The target is a DUF503 domain-containing protein from Eubacteriales.

Target sequence: MVVGILTLELLLAGAESLKDKRKVLKSLLERLKHRFNISVAEVGRQDNWKYSTVGISAVSGDMSYMQNILDSVVRFVENHNGVEVISVEKELL

Starting nanobody, numbered sequentially along the chain: QVQLVESGGGLVQPGRSLRLSCAASGYTLRISYRAWYRQAPGKQRELVASIRVLGRPDYADSVKGRFTISRDNGKNTVYLQMNSLKPEDTAVYYCNVPFTDYWGQGTQVTVSS

All structures and binding outcomes here are in silico predictions from a model, not measurements.

Round 1. Is the S32V variant predicted to out-bind the starting design?

Result: No, it falls short. Ser32, in the binder's CDR1, rests against Ser87 on a target strand. With valine there, the model cannot place the binder reliably, so a branched, nonpolar group may suit this polar neighbour poorly.

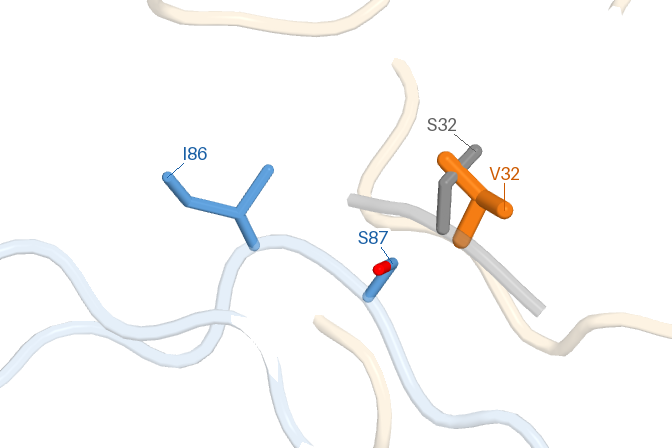
S32V near target Ile86 and Ser87, with the old side chain gray, the new one orange and target residues blue. In every panel, a dashed line is a polar contact in that particular model; only those that persist from model to model count as bonds in the text.

Round 2. What does V53L do to the predicted strength of the complex?

Result: Weakens it. Val53, in CDR2, nestles among the target's helical Glu78 and strand residues Val85, Ser87 and Val88. Leucine leaves the binding mode uncertain, perhaps because it is too long for this space.

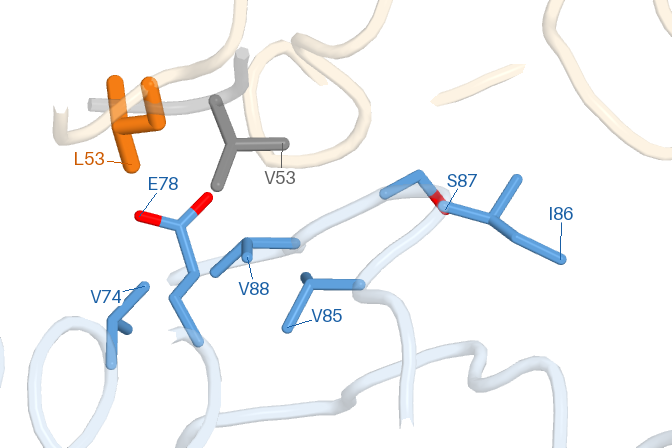
V53L laid onto the earlier pose, near target Glu78, Val85, Ser87 and Val88.

Round 3. Would V97A likely compromise the binder's modelled hold on the target?

Result: Yes, it likely would. Val97, in CDR3, only grazes target Ile86, yet the alanine variant has no dependable pose. So faint a contact hardly explains this; valine may help support the loop.

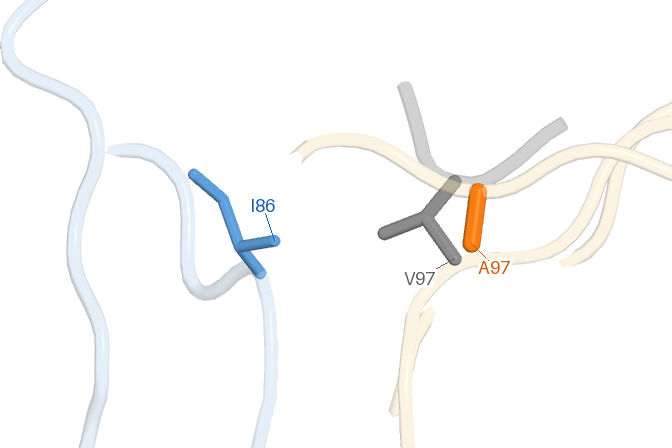
V97A near target Ile86.

Round 4. Does the R52Y variant hold the target more tightly in the model?

Result: Seemingly not; its grip loosens. Arg52, in CDR2, forms a salt bridge with Glu84 on a target strand. Tyrosine lacks the positive charge, which may be why its variant finds no convincing placement.

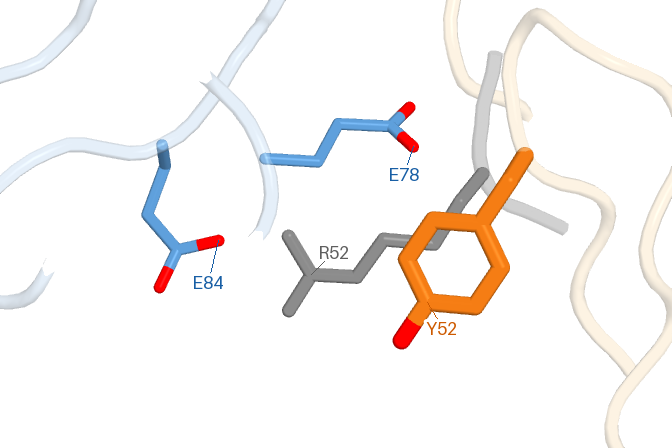
R52Y near target Glu78 and Glu84.

Round 5. Is the T100G variant expected to out-bind the current lead, still the starting design?

Result: No, it falls short. Thr100, in CDR3, brushes target Ile86, and with glycine the pose becomes uncertain. Removing the side chain could make the loop too flexible.

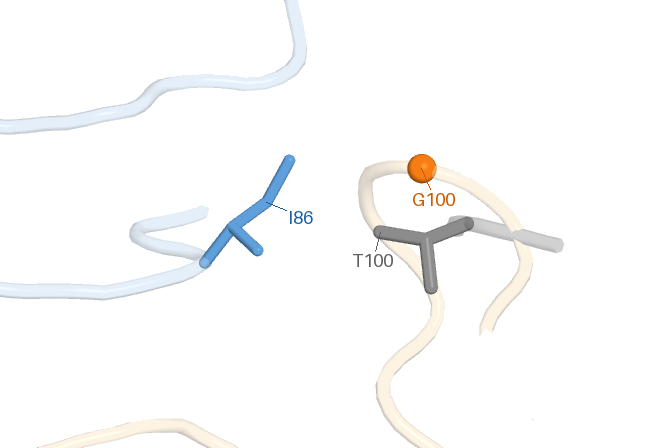
T100G laid onto the earlier pose, near target Ile86.

Round 6. What does T100I do to the complex's computed strength?

Result: Weakens it. Isoleucine could offer target Ile86 more hydrophobic surface than threonine does, but again no reliable pose emerges. Threonine's modest size or hydroxyl may matter, though its slight contact does not show how.

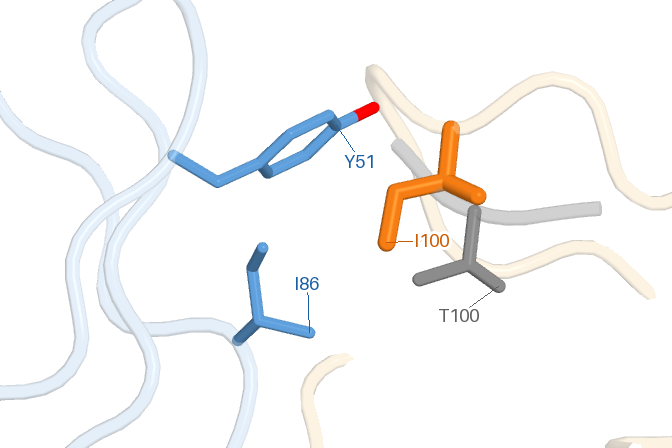
T100I near target Tyr51 and Ile86.

Round 7. Would L54T be expected to compromise the binder's hold?

Result: Unlikely; the predicted hold tightens greatly. Leu54, in CDR2, lies against the target helix at Val74, Arg75 and Glu78. Threonine keeps the latter two contacts and adds a hydrogen bond to Glu78, suggesting that a compact polar side chain suits this charged surface. Binder Arg52 also gains contact with Glu78, while binder Ser32 loses its contact with target Ser87. This variant becomes the current lead.

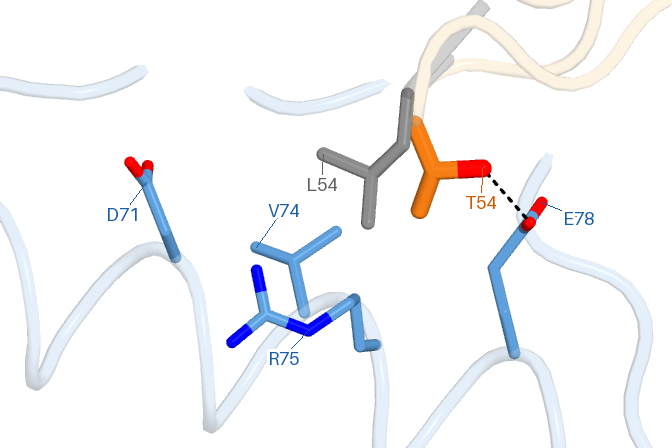
L54T near target Asp71, Val74, Arg75 and Glu78.

Round 8. Is the Y33A variant predicted to hold on more tightly?

Result: Seemingly not; its grip loosens sharply. Tyr33, in CDR1, both leans on target Ile86 and shares a backbone hydrogen bond with it. Alanine keeps only the bond, and binder Arg52 loses its salt bridge to target Glu84. New contacts, from binder Ser32 to target Ser87 and from the backbone of binder Val53 to target Glu78, apparently cannot compensate.

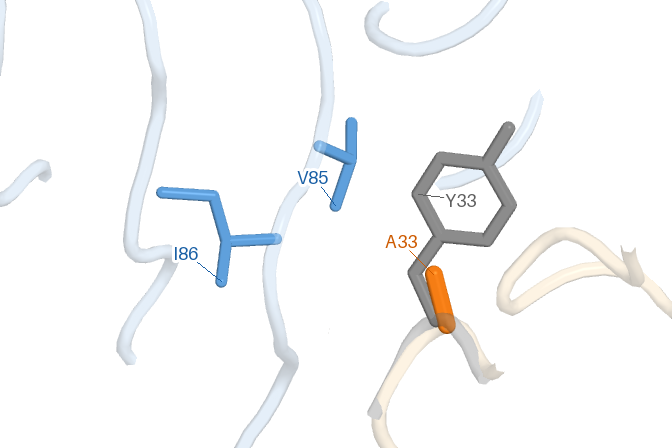
Y33A near target Val85 and Ile86.

Round 9. Can the L29S variant out-bind the current lead in the model?

Result: Yes, it can. Leu29, in CDR1, presses against target Glu89, whereas serine only skims the strand at Val88, Glu89 and Lys90. No new bond accounts for the gain, but a small polar residue may sit more comfortably beside these charges. The current lead now carries L54T and L29S.

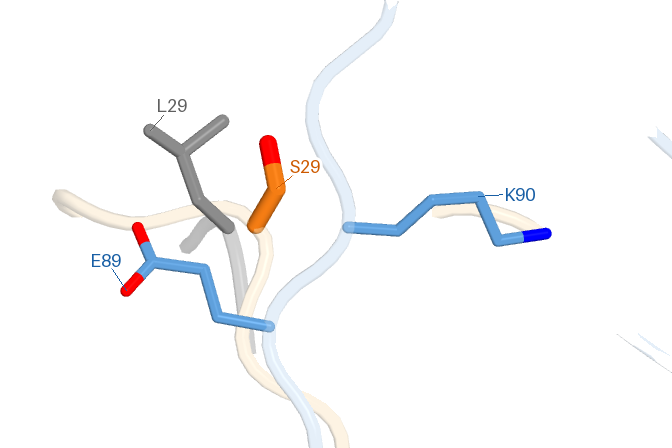
L29S near target Glu89 and Lys90.

Round 10. What does Y33A do to the predicted strength of this new complex?

Result: Weakens it greatly. Alanine again keeps the backbone bond to target Ile86 and gives up the side-chain packing. No other contact is lost this time, which points to the tyrosine ring itself as important.

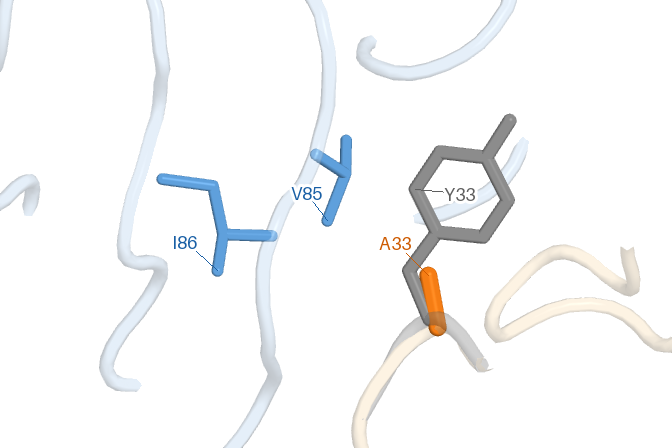
Y33A in the updated design, near target Val85 and Ile86.

Round 11. Would F99I likely compromise the modelled hold?

Result: Yes, and severely. Phe99, in CDR3, covers the target's Leu11, Glu84 and Ile86, and its backbone hydrogen-bonds to target Tyr51. Isoleucine retains only the Leu11 contact. Hydrophobicity alone seems insufficient: spanning this strand surface probably takes a broad ring.

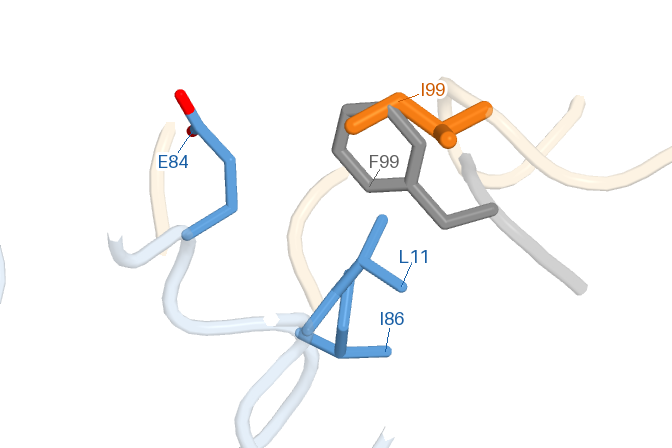
F99I near target Leu11, Glu84 and Ile86.

Round 12. Does the S29T variant have a tighter computed hold?

Result: Seemingly not; its grip stays similar. Threonine trades serine's glancing contacts for a hydrogen bond to target Glu89. An exposed bond may add little because water competes for both partners. The current lead keeps Ser29.

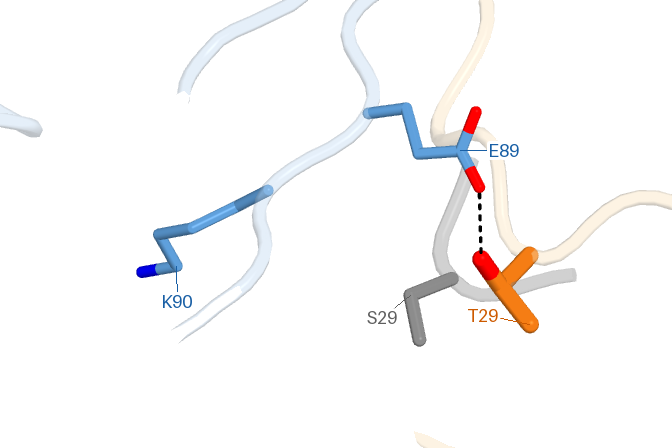
S29T near target Glu89 and Lys90.

Round 13. Is the Y33D variant predicted to out-bind the current lead?

Result: No, it falls far short, and the model settles on no clear pose. Aspartate replaces the ring lying against target Ile86 with a short, charged group. As with alanine, the missing hydrophobic cover is a likely cause.

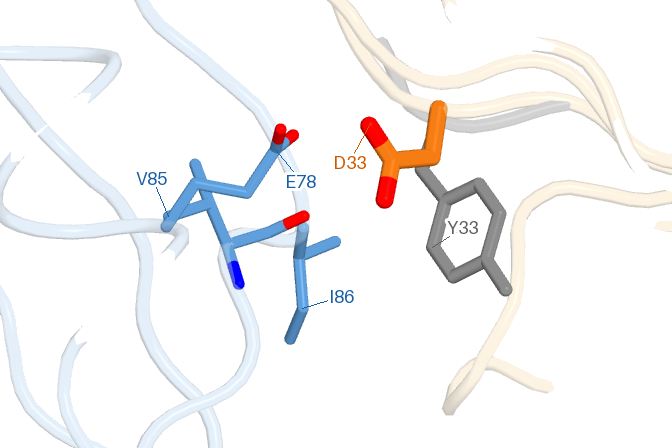
Y33D laid onto the earlier pose, near target Glu78, Val85 and Ile86.

Round 14. What does R52E do to the modelled strength of the complex?

Result: Weakens it greatly. Binder Arg52 touches target Glu78 and pairs with target Glu84. Reversing its charge probably turns attraction into repulsion, and the variant cannot be positioned with confidence.

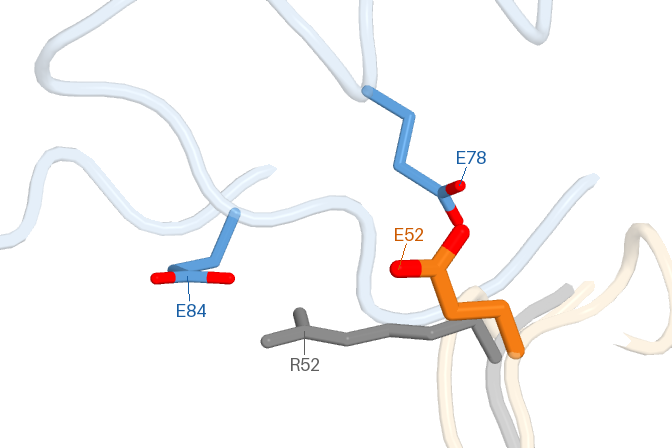
R52E laid onto the earlier pose, near target Glu78 and Glu84.

Round 15. Would T54G be expected to compromise the binder's hold?

Result: Yes, the predicted loss is large. In the current lead, Thr54 touches the target's Val74, Arg75 and Glu78 and hydrogen-bonds to Glu78. Glycine offers only a backbone hydrogen bond to Glu78, and binder Arg52 loses contact with that residue. Threonine's advantage over leucine therefore seems to involve more than being smaller.

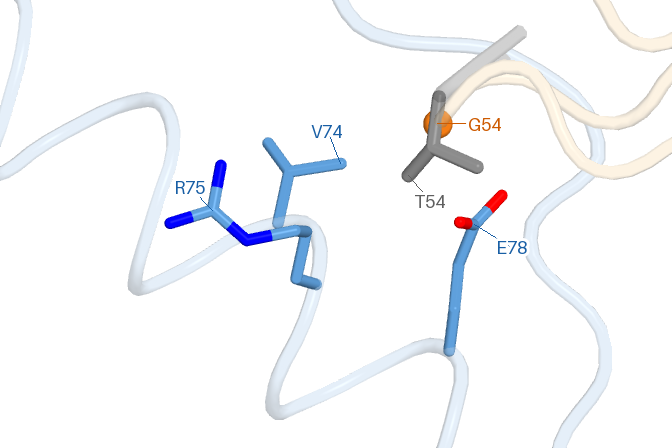
T54G near target Val74, Arg75 and Glu78.

Round 16. Is the I31F variant predicted to hold on more tightly?

Result: Seemingly not; its grip loosens considerably. Ile31, in CDR1, shares a backbone hydrogen bond with target Val88. Phenylalanine loses it and makes only passing contact with target Ser87 and Val88, while binder Phe99 parts from target Ile86. The bulky ring may push the two backbones out of alignment.

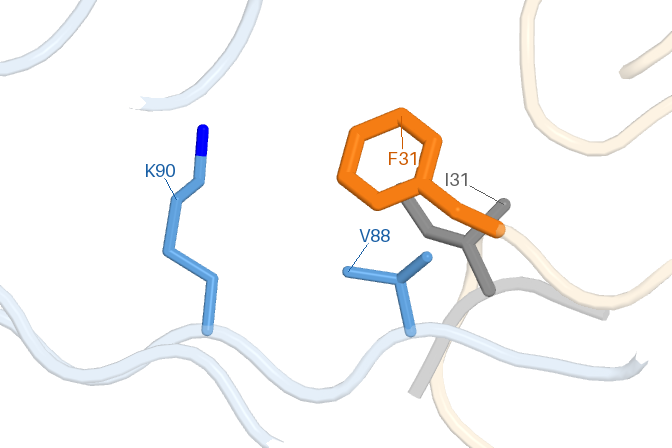
I31F near target Val88 and Lys90.

Round 17. Is the R52T variant expected to out-bind the current lead?

Result: No, it falls short. Threonine still touches target Glu78 and adds a hydrogen bond to it, but the salt bridge to target Glu84 disappears. Binder Arg30 and Val53 also lose packing against target Glu89 and Ser87, respectively. Together with the tyrosine and glutamate substitutions, this suggests the position needs a positive charge.

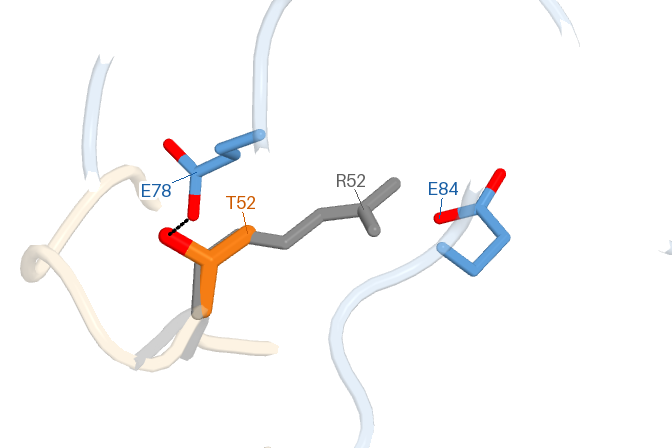
R52T near target Glu78 and Glu84.

Round 18. What does S29F do to the predicted strength of the complex?

Result: Weakens it greatly. Like serine, phenylalanine only skims the target's Val88, Glu89 and Lys90, but binder Val53 loses contact with target Ser87. These contacts explain little, though both leucine and phenylalanine faring worse than serine suggests that hydrophobic bulk is unwelcome here.

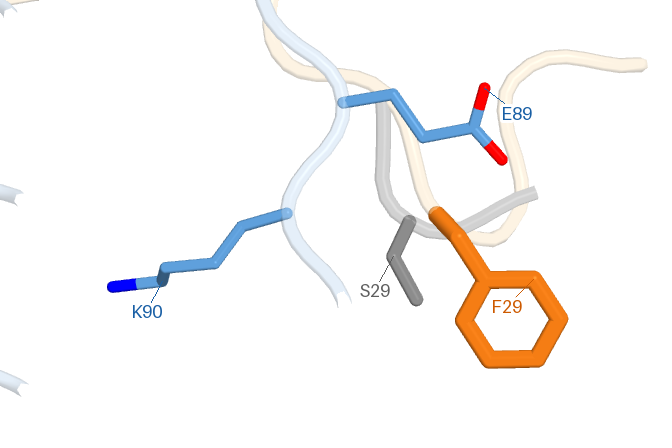
S29F near target Glu89 and Lys90.

The best design overall carries L54T and L29S. It has a confidently modelled interface and is predicted to bind far better than the start.

Final sequence: QVQLVESGGGLVQPGRSLRLSCAASGYTSRISYRAWYRQAPGKQRELVASIRVTGRPDYADSVKGRFTISRDNGKNTVYLQMNSLKPEDTAVYYCNVPFTDYWGQGTQVTVSS

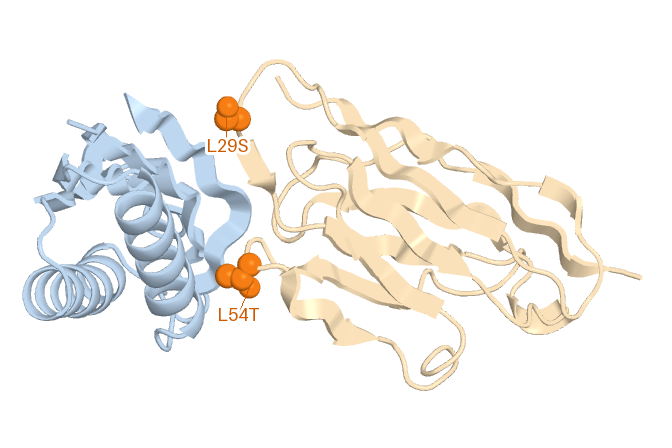
The final complex, with the target pale blue, the binder pale orange and the side chains that differ from the start as orange spheres.

The predictions favor a binder that follows the target strand from Glu84 to Glu89 while reaching the neighbouring helix. Binder Ile31 and Tyr33 supply backbone hydrogen bonds to target Val88 and Ile86. Aromatic rings at binder positions 33 and 99 cover target Ile86, with Phe99 also reaching target Leu11. Positive side chains meet the strand's acidic residues: binder Arg52 pairs with target Glu84, and binder Arg30, never varied here, with target Glu89.

Elsewhere, the predictions favor compact side chains: valine at binder position 53 against the strand, threonine at 54 to both touch the helix and hydrogen-bond to target Glu78, and serine or threonine at 29. They argue against added bulk at binder positions 29, 31 and 53, losing either aromatic ring, removing or reversing the charge at 52, and glycine at 54. Binder Ser32, Val97 and Thr100 are best retained despite their limited contacts, since every substitution tried there weakens predicted binding.